Biochemist: The target is a DUF4326 domain-containing protein: MPKVLNKKHDTIPLGEAVYIGRPTVYGNPFIIGQHGDRDEVIRKYAEYLIQNPDLMKQVRSELRGKDLVCWCAPEPCHGDVLLYYANFEEY

The starting minibinder is: NYLTYKGISPEGMKEIKKAMKNNELPLIMAMISKKEAKEVIKDAKKYGFKYVMFEEDIEHGLYIDTYESKKLMVMIFYDKKDKEWWAIVQKA

Predicted complex (target, then binder):
Amino acid sequence: MPKVLNKKHDTIPLGEAVYIGRPTVYGNPFIIGQHGDRDEVIRKYAEYLIQNPDLMKQVRSELRGKDLVCWCAPEPCHGDVLLYYANFEEY
Amino acid sequence: NYLTYKGISPEGMKEIKKAMKNNELPLIMAMISKKEAKEVIKDAKKYGFKYVMFEEDIEHGLYIDTYESKKLMVMIFYDKKDKEWWAIVQKA
């Protein structure tokens, strides 16, 4: 099962991972404290993806079946949103 | 394939240098020293990587410098909280 992984704490499998933090296109442009609390920032990231069909297409084609590496796990983050849209939402 | 080096080691730096020289994957994620971070920057210039930007990730307490070739993105992180340097090399 694909997961969100933290670069410091988790074993990262060969050939099945993508770093999704800043400054990649997958990075969350919303900042905790500035754009809301953690839950609000994650919700805004989900809305941002829905309203960006080119990025959403890239998420579904490039990230499906891959572990997502970030700095945020195990805290909830934009990686959870990416994981959902890449692997679980039906097209 | 993806390689992870969670402690400062010659192996992590060797793989970073190899990937940058040959413009080849795999994805590499390695803890590095400050001296090694300077070596990555020097190698980026040597192998024709273009400087992209400096960015601060305030949430995670990171300073990030990014270099790119046609094929590879090389990111150098300084983690202010743990006072650690990291490099990530992955497909651009």

Structural biologist: All structures and binding effects here are computed predictions, not experimental measurements.

Biochemist: The first candidate is L3G, in a binder loop where leucine only grazes target L14. What happens?

Structural biologist: Predicted binding is essentially unchanged, so we keep the starting design. Glycine also grazes L14, suggesting the side chain adds little in this setting.

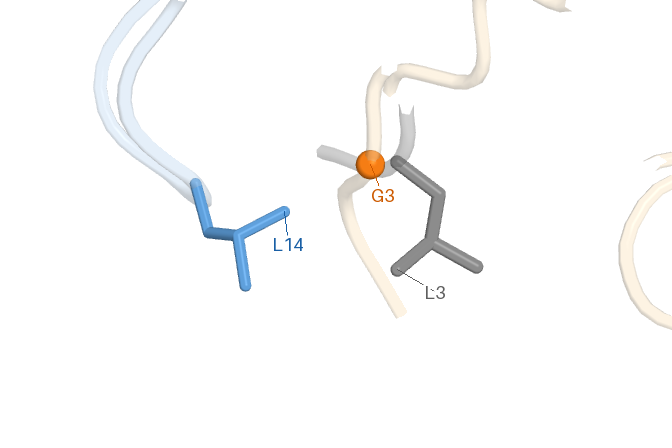
L3G near target L14, with the old side chain gray, the new one orange and target residues blue. Throughout, dashed lines are the polar contacts of just the one model drawn; the description keeps to bonds found in a majority of the models.

Biochemist: What about L27F, on the binder's first strand? Leucine rests against target A17.

Structural biologist: Predicted binding is stronger, making this the best design so far. Phenylalanine reaches target A17, V18, Y19 and V69, probably covering a hydrophobic patch that leucine cannot span. Binder Y2 also gains contact with target P13, G15 and E16.

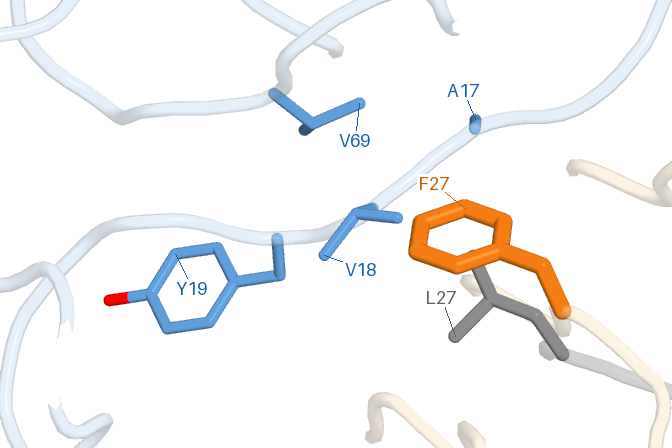
L27F with target A17, V18, Y19 and V69.

Biochemist: Keeping F27, what if we add I64V and M75V? These strand residues touch target R22, and target Y19 and P23, respectively.

Structural biologist: Predicted binding is much weaker. V64 only brushes R22 and P23, while V75 keeps P23 but loses Y19. Shorter side chains probably leave gaps, though neither change can be blamed individually.

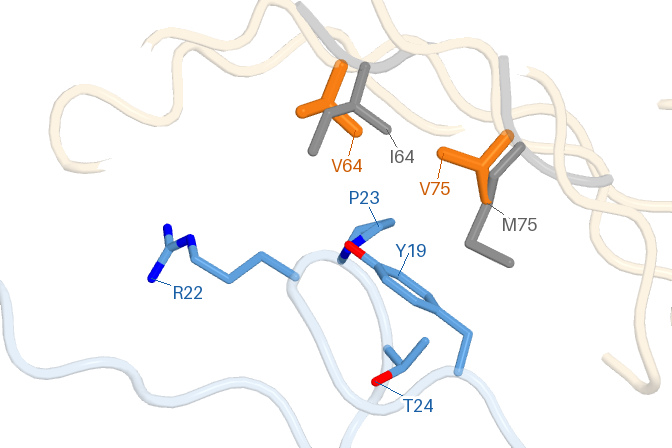
M75V and I64V with target Y19, R22, P23 and T24.

Biochemist: And F27H, replacing the ring that covers target A17, V18, Y19 and V69?

Structural biologist: It is far inferior by the score. Histidine hydrogen-bonds to the A17 backbone and touches V18, but loses Y19 and V69. A polar bond apparently cannot replace that hydrophobic coverage.

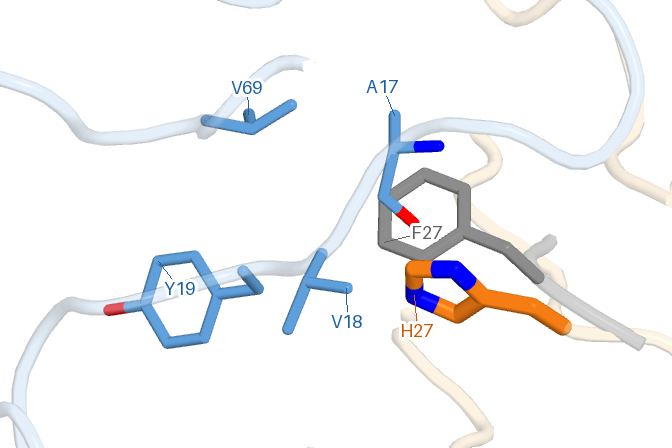
F27H with target A17, V18, Y19 and V69.

Biochemist: On the binder's fifth strand, I88 lies against target Y19. How does I88F fare?

Structural biologist: Predicted binding is reduced. Phenylalanine keeps Y19 and adds target K7, so the contacts don't explain the decline. The larger ring may fit awkwardly.

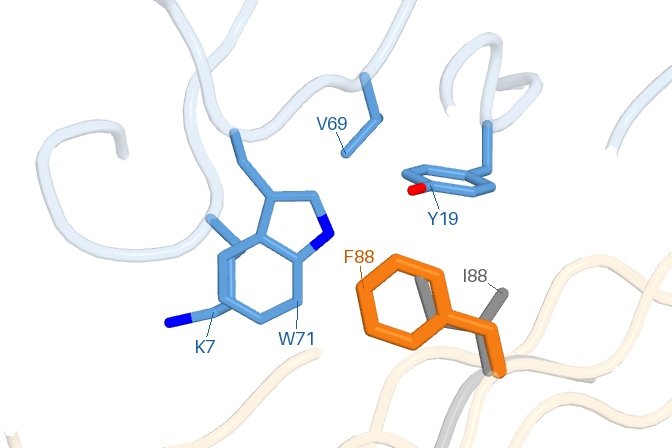
I88F with target K7, Y19, V69 and W71.

Biochemist: F77L changes a fourth-strand residue that meets target Y19 and W71. What follows?

Structural biologist: Weaker predicted binding. Leucine retains W71 but loses Y19, suggesting that it takes phenylalanine's reach to bridge these aromatic side chains.

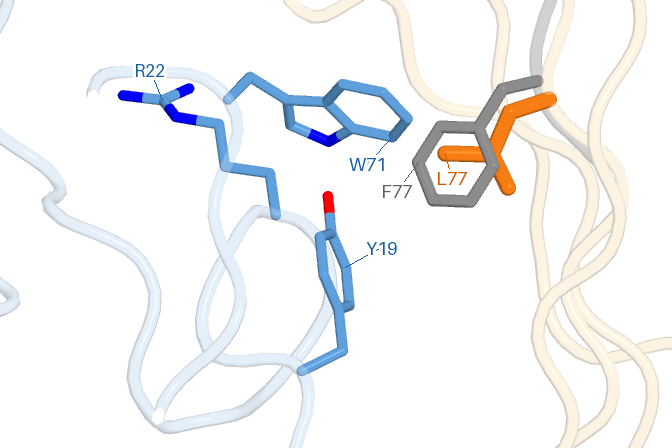
F77L with target Y19, R22 and W71.

Biochemist: What about E84W, where the binder's glutamate forms a salt bridge with target K8?

Structural biologist: That candidate is inferior by the score. Tryptophan finds no lasting target contact, so the change probably gives up a charge pair for nothing in return.

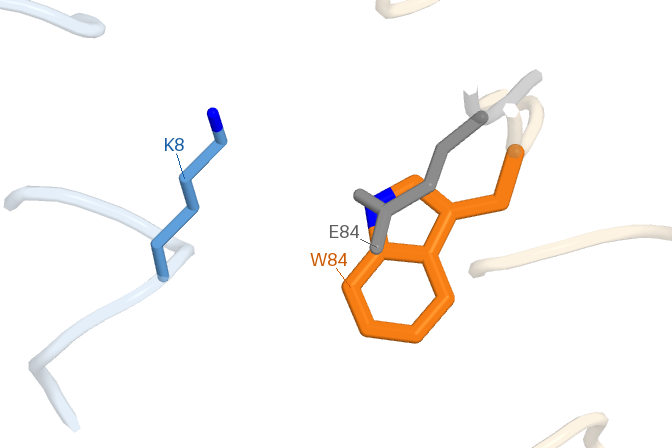
E84W with target K8.

Biochemist: Binder Q90 lies against target Y19 and hydrogen-bonds to its backbone. What does Q90L do?

Structural biologist: Predicted binding is greatly reduced. The complex cannot be modelled reliably, so the new contacts are unknown. Leucine's side chain cannot make that hydrogen bond, which is a plausible cause.

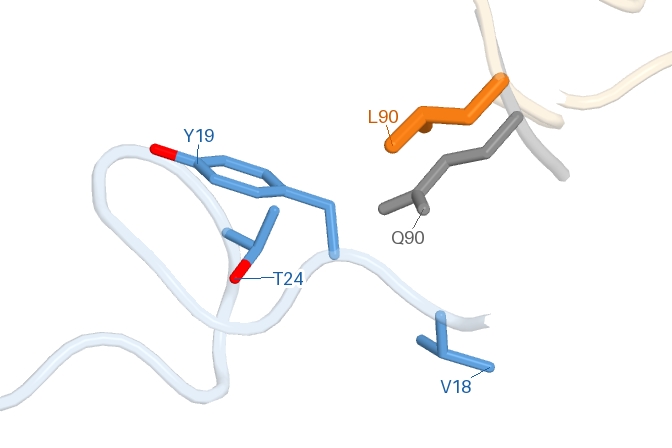
Q90L with target V18, Y19 and T24.

Biochemist: Suppose I64R and W86E come together. Isoleucine touches target R22, and tryptophan touches target K7 and W71.

Structural biologist: The pair is far inferior by the score. R64 hydrogen-bonds to target Y19 and the R22 backbone, while E86 forms a salt bridge with K7 but loses W71. Lost aromatic packing or a positive charge beside R22 could outweigh the new bonds.

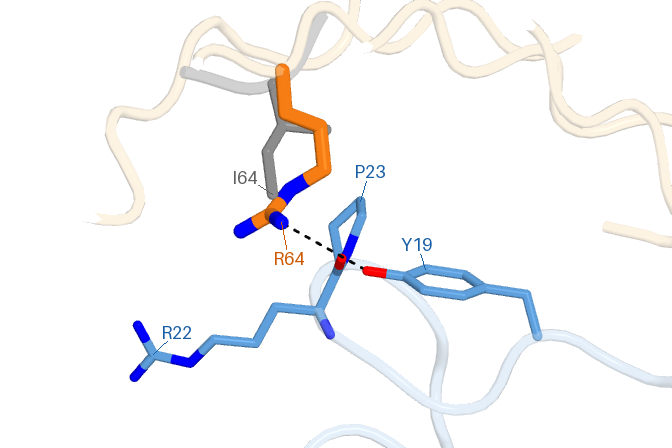
I64R with target Y19, R22 and P23.

Biochemist: How about T4I with P26K, both in binder loops? Threonine skims target I12, and proline has no regular target partner.

Structural biologist: Predicted binding is improved, and both join F27 in the best design so far. I4 settles against I12, while K26 makes no stable target contact. Hydrophobic packing at position 4 may help, but the changes are not assessed separately.

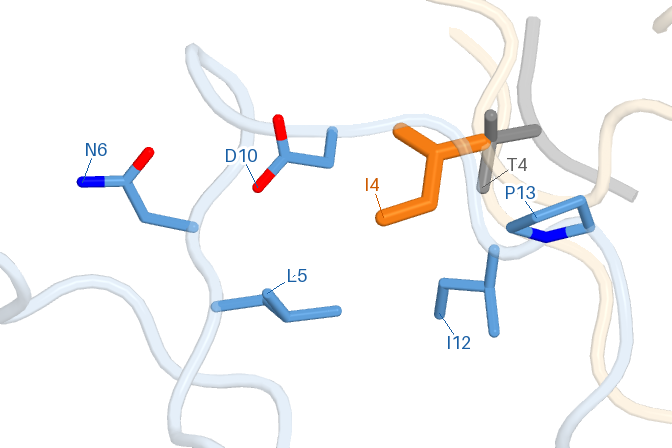
T4I with target L5, N6, D10, I12 and P13.

Biochemist: Binder K6 now touches target K8 and H9, hydrogen-bonding to the H9 backbone. What does K6E do?

Structural biologist: Predicted binding is about the same, and K6 stays. Glutamate preserves those contacts, suggesting they depend little on the charge here.

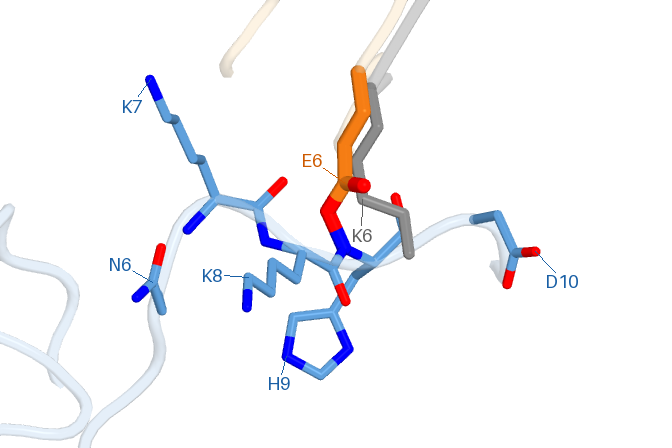
K6E with target N6, K7, K8, H9 and D10.

Biochemist: And F27L with D57Q? Phenylalanine covers target A17, V18, Y19 and V69, and aspartate sits against target R22.

Structural biologist: Predicted binding is weaker. L27 keeps only A17, while Q57 adds a hydrogen bond to the R22 backbone. The earlier comparison of leucine and phenylalanine points to position 27, leaving glutamine's own effect unclear.

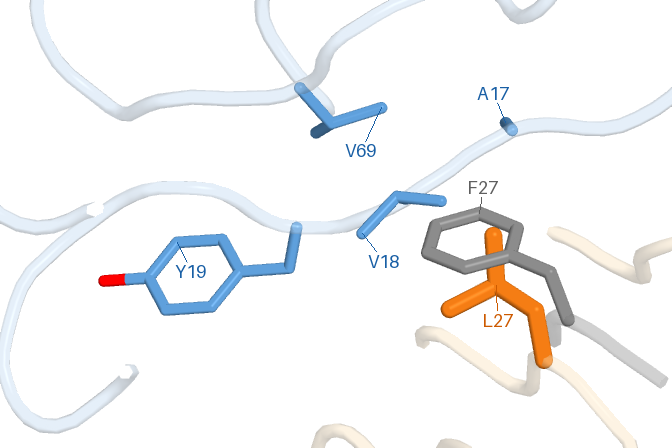
F27L with target A17, V18, Y19 and V69.

Biochemist: What about Y2K? In the best design so far, this loop tyrosine only brushes target T11.

Structural biologist: It is superior by the score and is carried forward. Lysine merely grazes target D10 and T11, so its direct contacts explain little. Attraction to the acidic D10 might contribute, as might a new hydrogen bond from binder K6 to the target's K8 backbone.

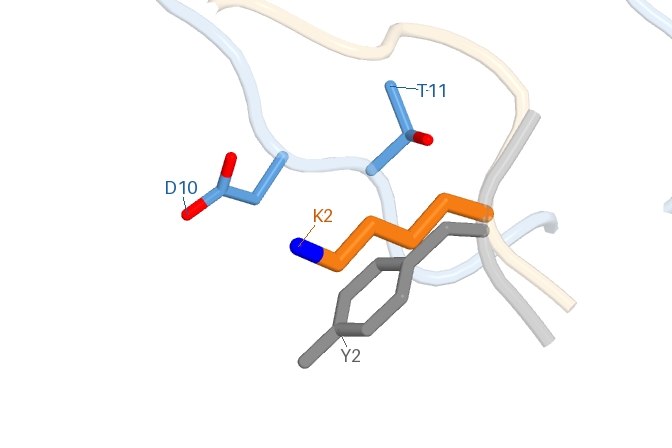
Y2K with target D10 and T11.

Biochemist: Consider K6P with M29N. Lysine has that backbone bond and a salt bridge to target D10, while methionine touches target K7 and W71.

Structural biologist: Predicted binding is much weaker, and the binder shifts position. P6 has no persistent target contact, and N29 hydrogen-bonds to K7 and touches target I12 but loses W71. Binder D79, D82 and E84 lose their salt bridges to K7. Either a constrained loop or lost nonpolar packing could be responsible.

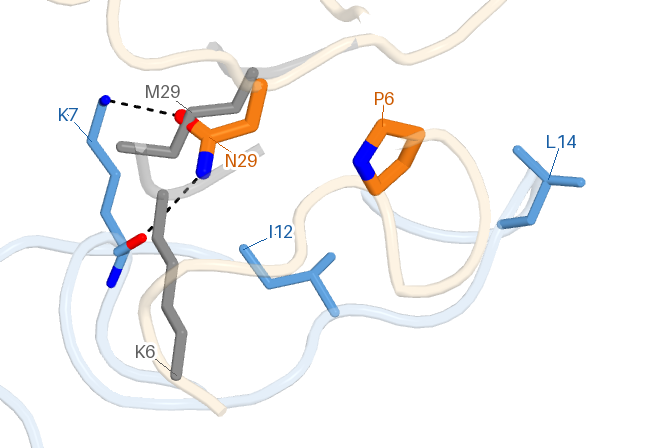
K6P and M29N with target K7, I12 and L14, the old binder overlaid on the new pose.

Biochemist: How does W86Y fare, given that tryptophan lies against target K7 and W71?

Structural biologist: It is far inferior by the score, although tyrosine keeps both partners. Elsewhere, binder F27 loses target Y19 and binder I64 loses target R22, so the smaller ring may alter how the whole interface sits.

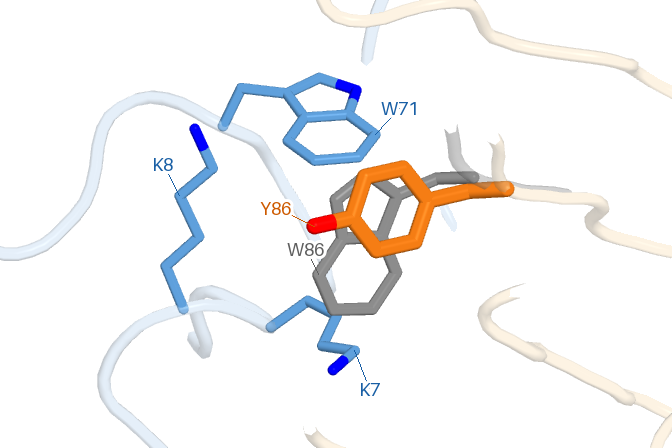
W86Y with target K7, K8 and W71.

Biochemist: Binder L3 now rests on target T11 and P13. What happens with L3M?

Structural biologist: Predicted binding is reduced. Methionine holds neither contact. Since glycine is tolerated in the starting design, leucine may matter only once the loop sits against these residues.

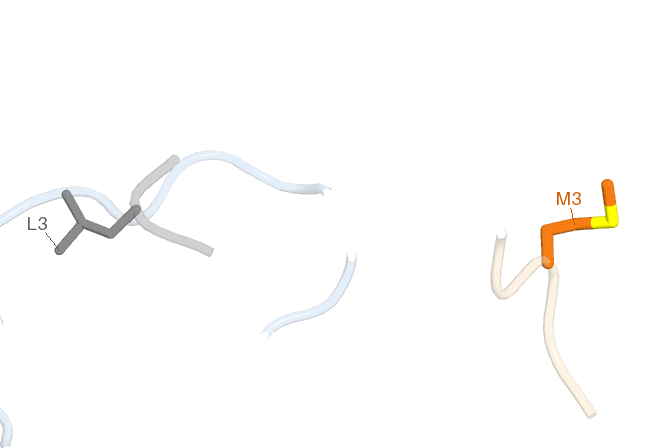
L3M, with the old binder overlaid on the new pose and no target residue close enough to draw.

Biochemist: And F27M with F77L? The first ring covers target A17, V18, Y19 and V69, and the second bridges target Y19 and W71.

Structural biologist: This candidate is inferior by the score. M27 keeps A17 and V69, and L77 keeps W71, but neither reaches Y19. That loss is a likely cause, consistent with F77L alone.

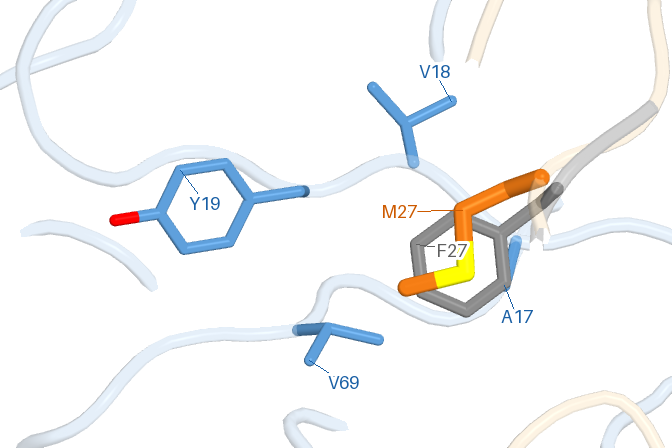
F27M with target A17, V18, Y19 and V69.

Biochemist: What about L3A with F27L? Leucine 3 meets target T11 and P13, and phenylalanine covers that same patch around target Y19.

Structural biologist: Predicted binding is greatly reduced. A3 only skims T11, and L27 touches just target A17. Trimming both side chains probably loosens packing at both sites.

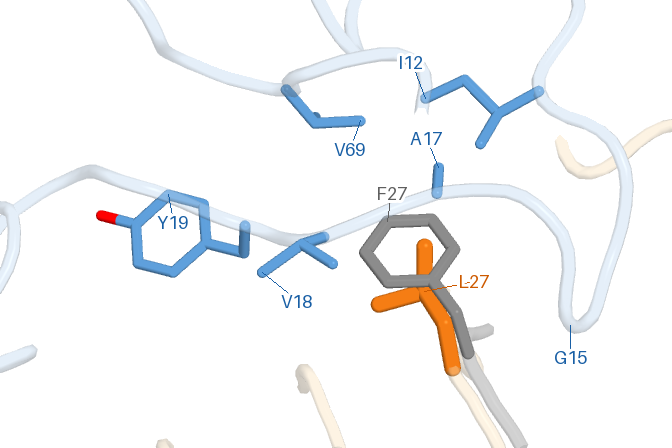
F27L with target I12, G15, A17, V18, Y19 and V69.

Biochemist: And W86F, again replacing the tryptophan against target K7 and W71?

Structural biologist: Predicted binding is much weaker. Phenylalanine touches both, but binder F27 loses target Y19 and V69. As with tyrosine, the local contacts don't explain the drop; tryptophan's broader surface may help seat the binder.

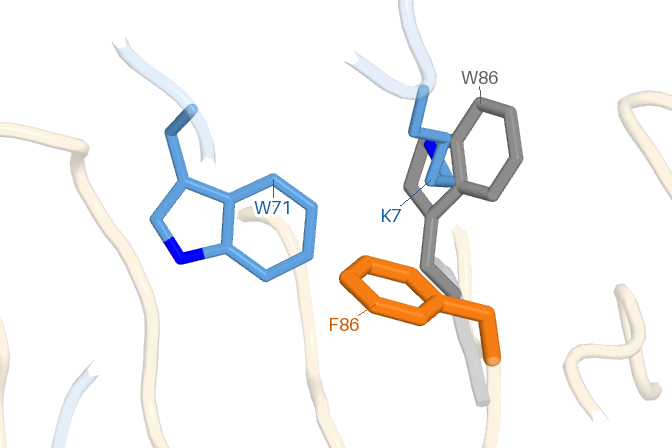
W86F with target K7 and W71.

Biochemist: Which design is best overall?

Structural biologist: The one carrying Y2K, T4I, P26K and L27F. It is far superior to the start by the score, and its interface is predicted with confidence: NKLIYKGISPEGMKEIKKAMKNNELKFIMAMISKKEAKEVIKDAKKYGFKYVMFEEDIEHGLYIDTYESKKLMVMIFYDKKDKEWWAIVQKA

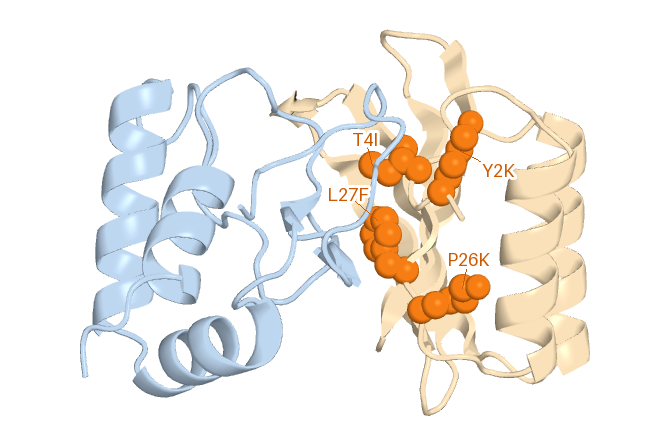
The final complex, with the target pale blue, the binder pale orange and side chains that differ from the start as orange spheres.

Biochemist: So what does this target want from a binder?

Structural biologist: The predictions favor broad hydrophobic coverage around target Y19 and W71. On the binder, that means phenylalanine at 27 for the patch running from target A17 to Y19 and across to V69, phenylalanine at 77 between target Y19 and W71, and tryptophan at 86 against target K7 and W71. Bulk alone is not enough, since position 88 prefers isoleucine to phenylalanine. Binder I64 and M75 appear to suit target R22 and P23, although that evidence comes from paired changes.

Around this core, the predictions favor glutamine at 90 for the target's Y19 backbone and glutamate at 84 near target K7 and K8. In the binder's opening loop they favor K2, L3 and I4, the last assessed only together with K26, while position 6 accepts either lysine or glutamate. They disfavor smaller or more polar replacements for the core aromatics, even ones that add hydrogen bonds, and hydrophobic replacements for the polar residues at 84 and 90.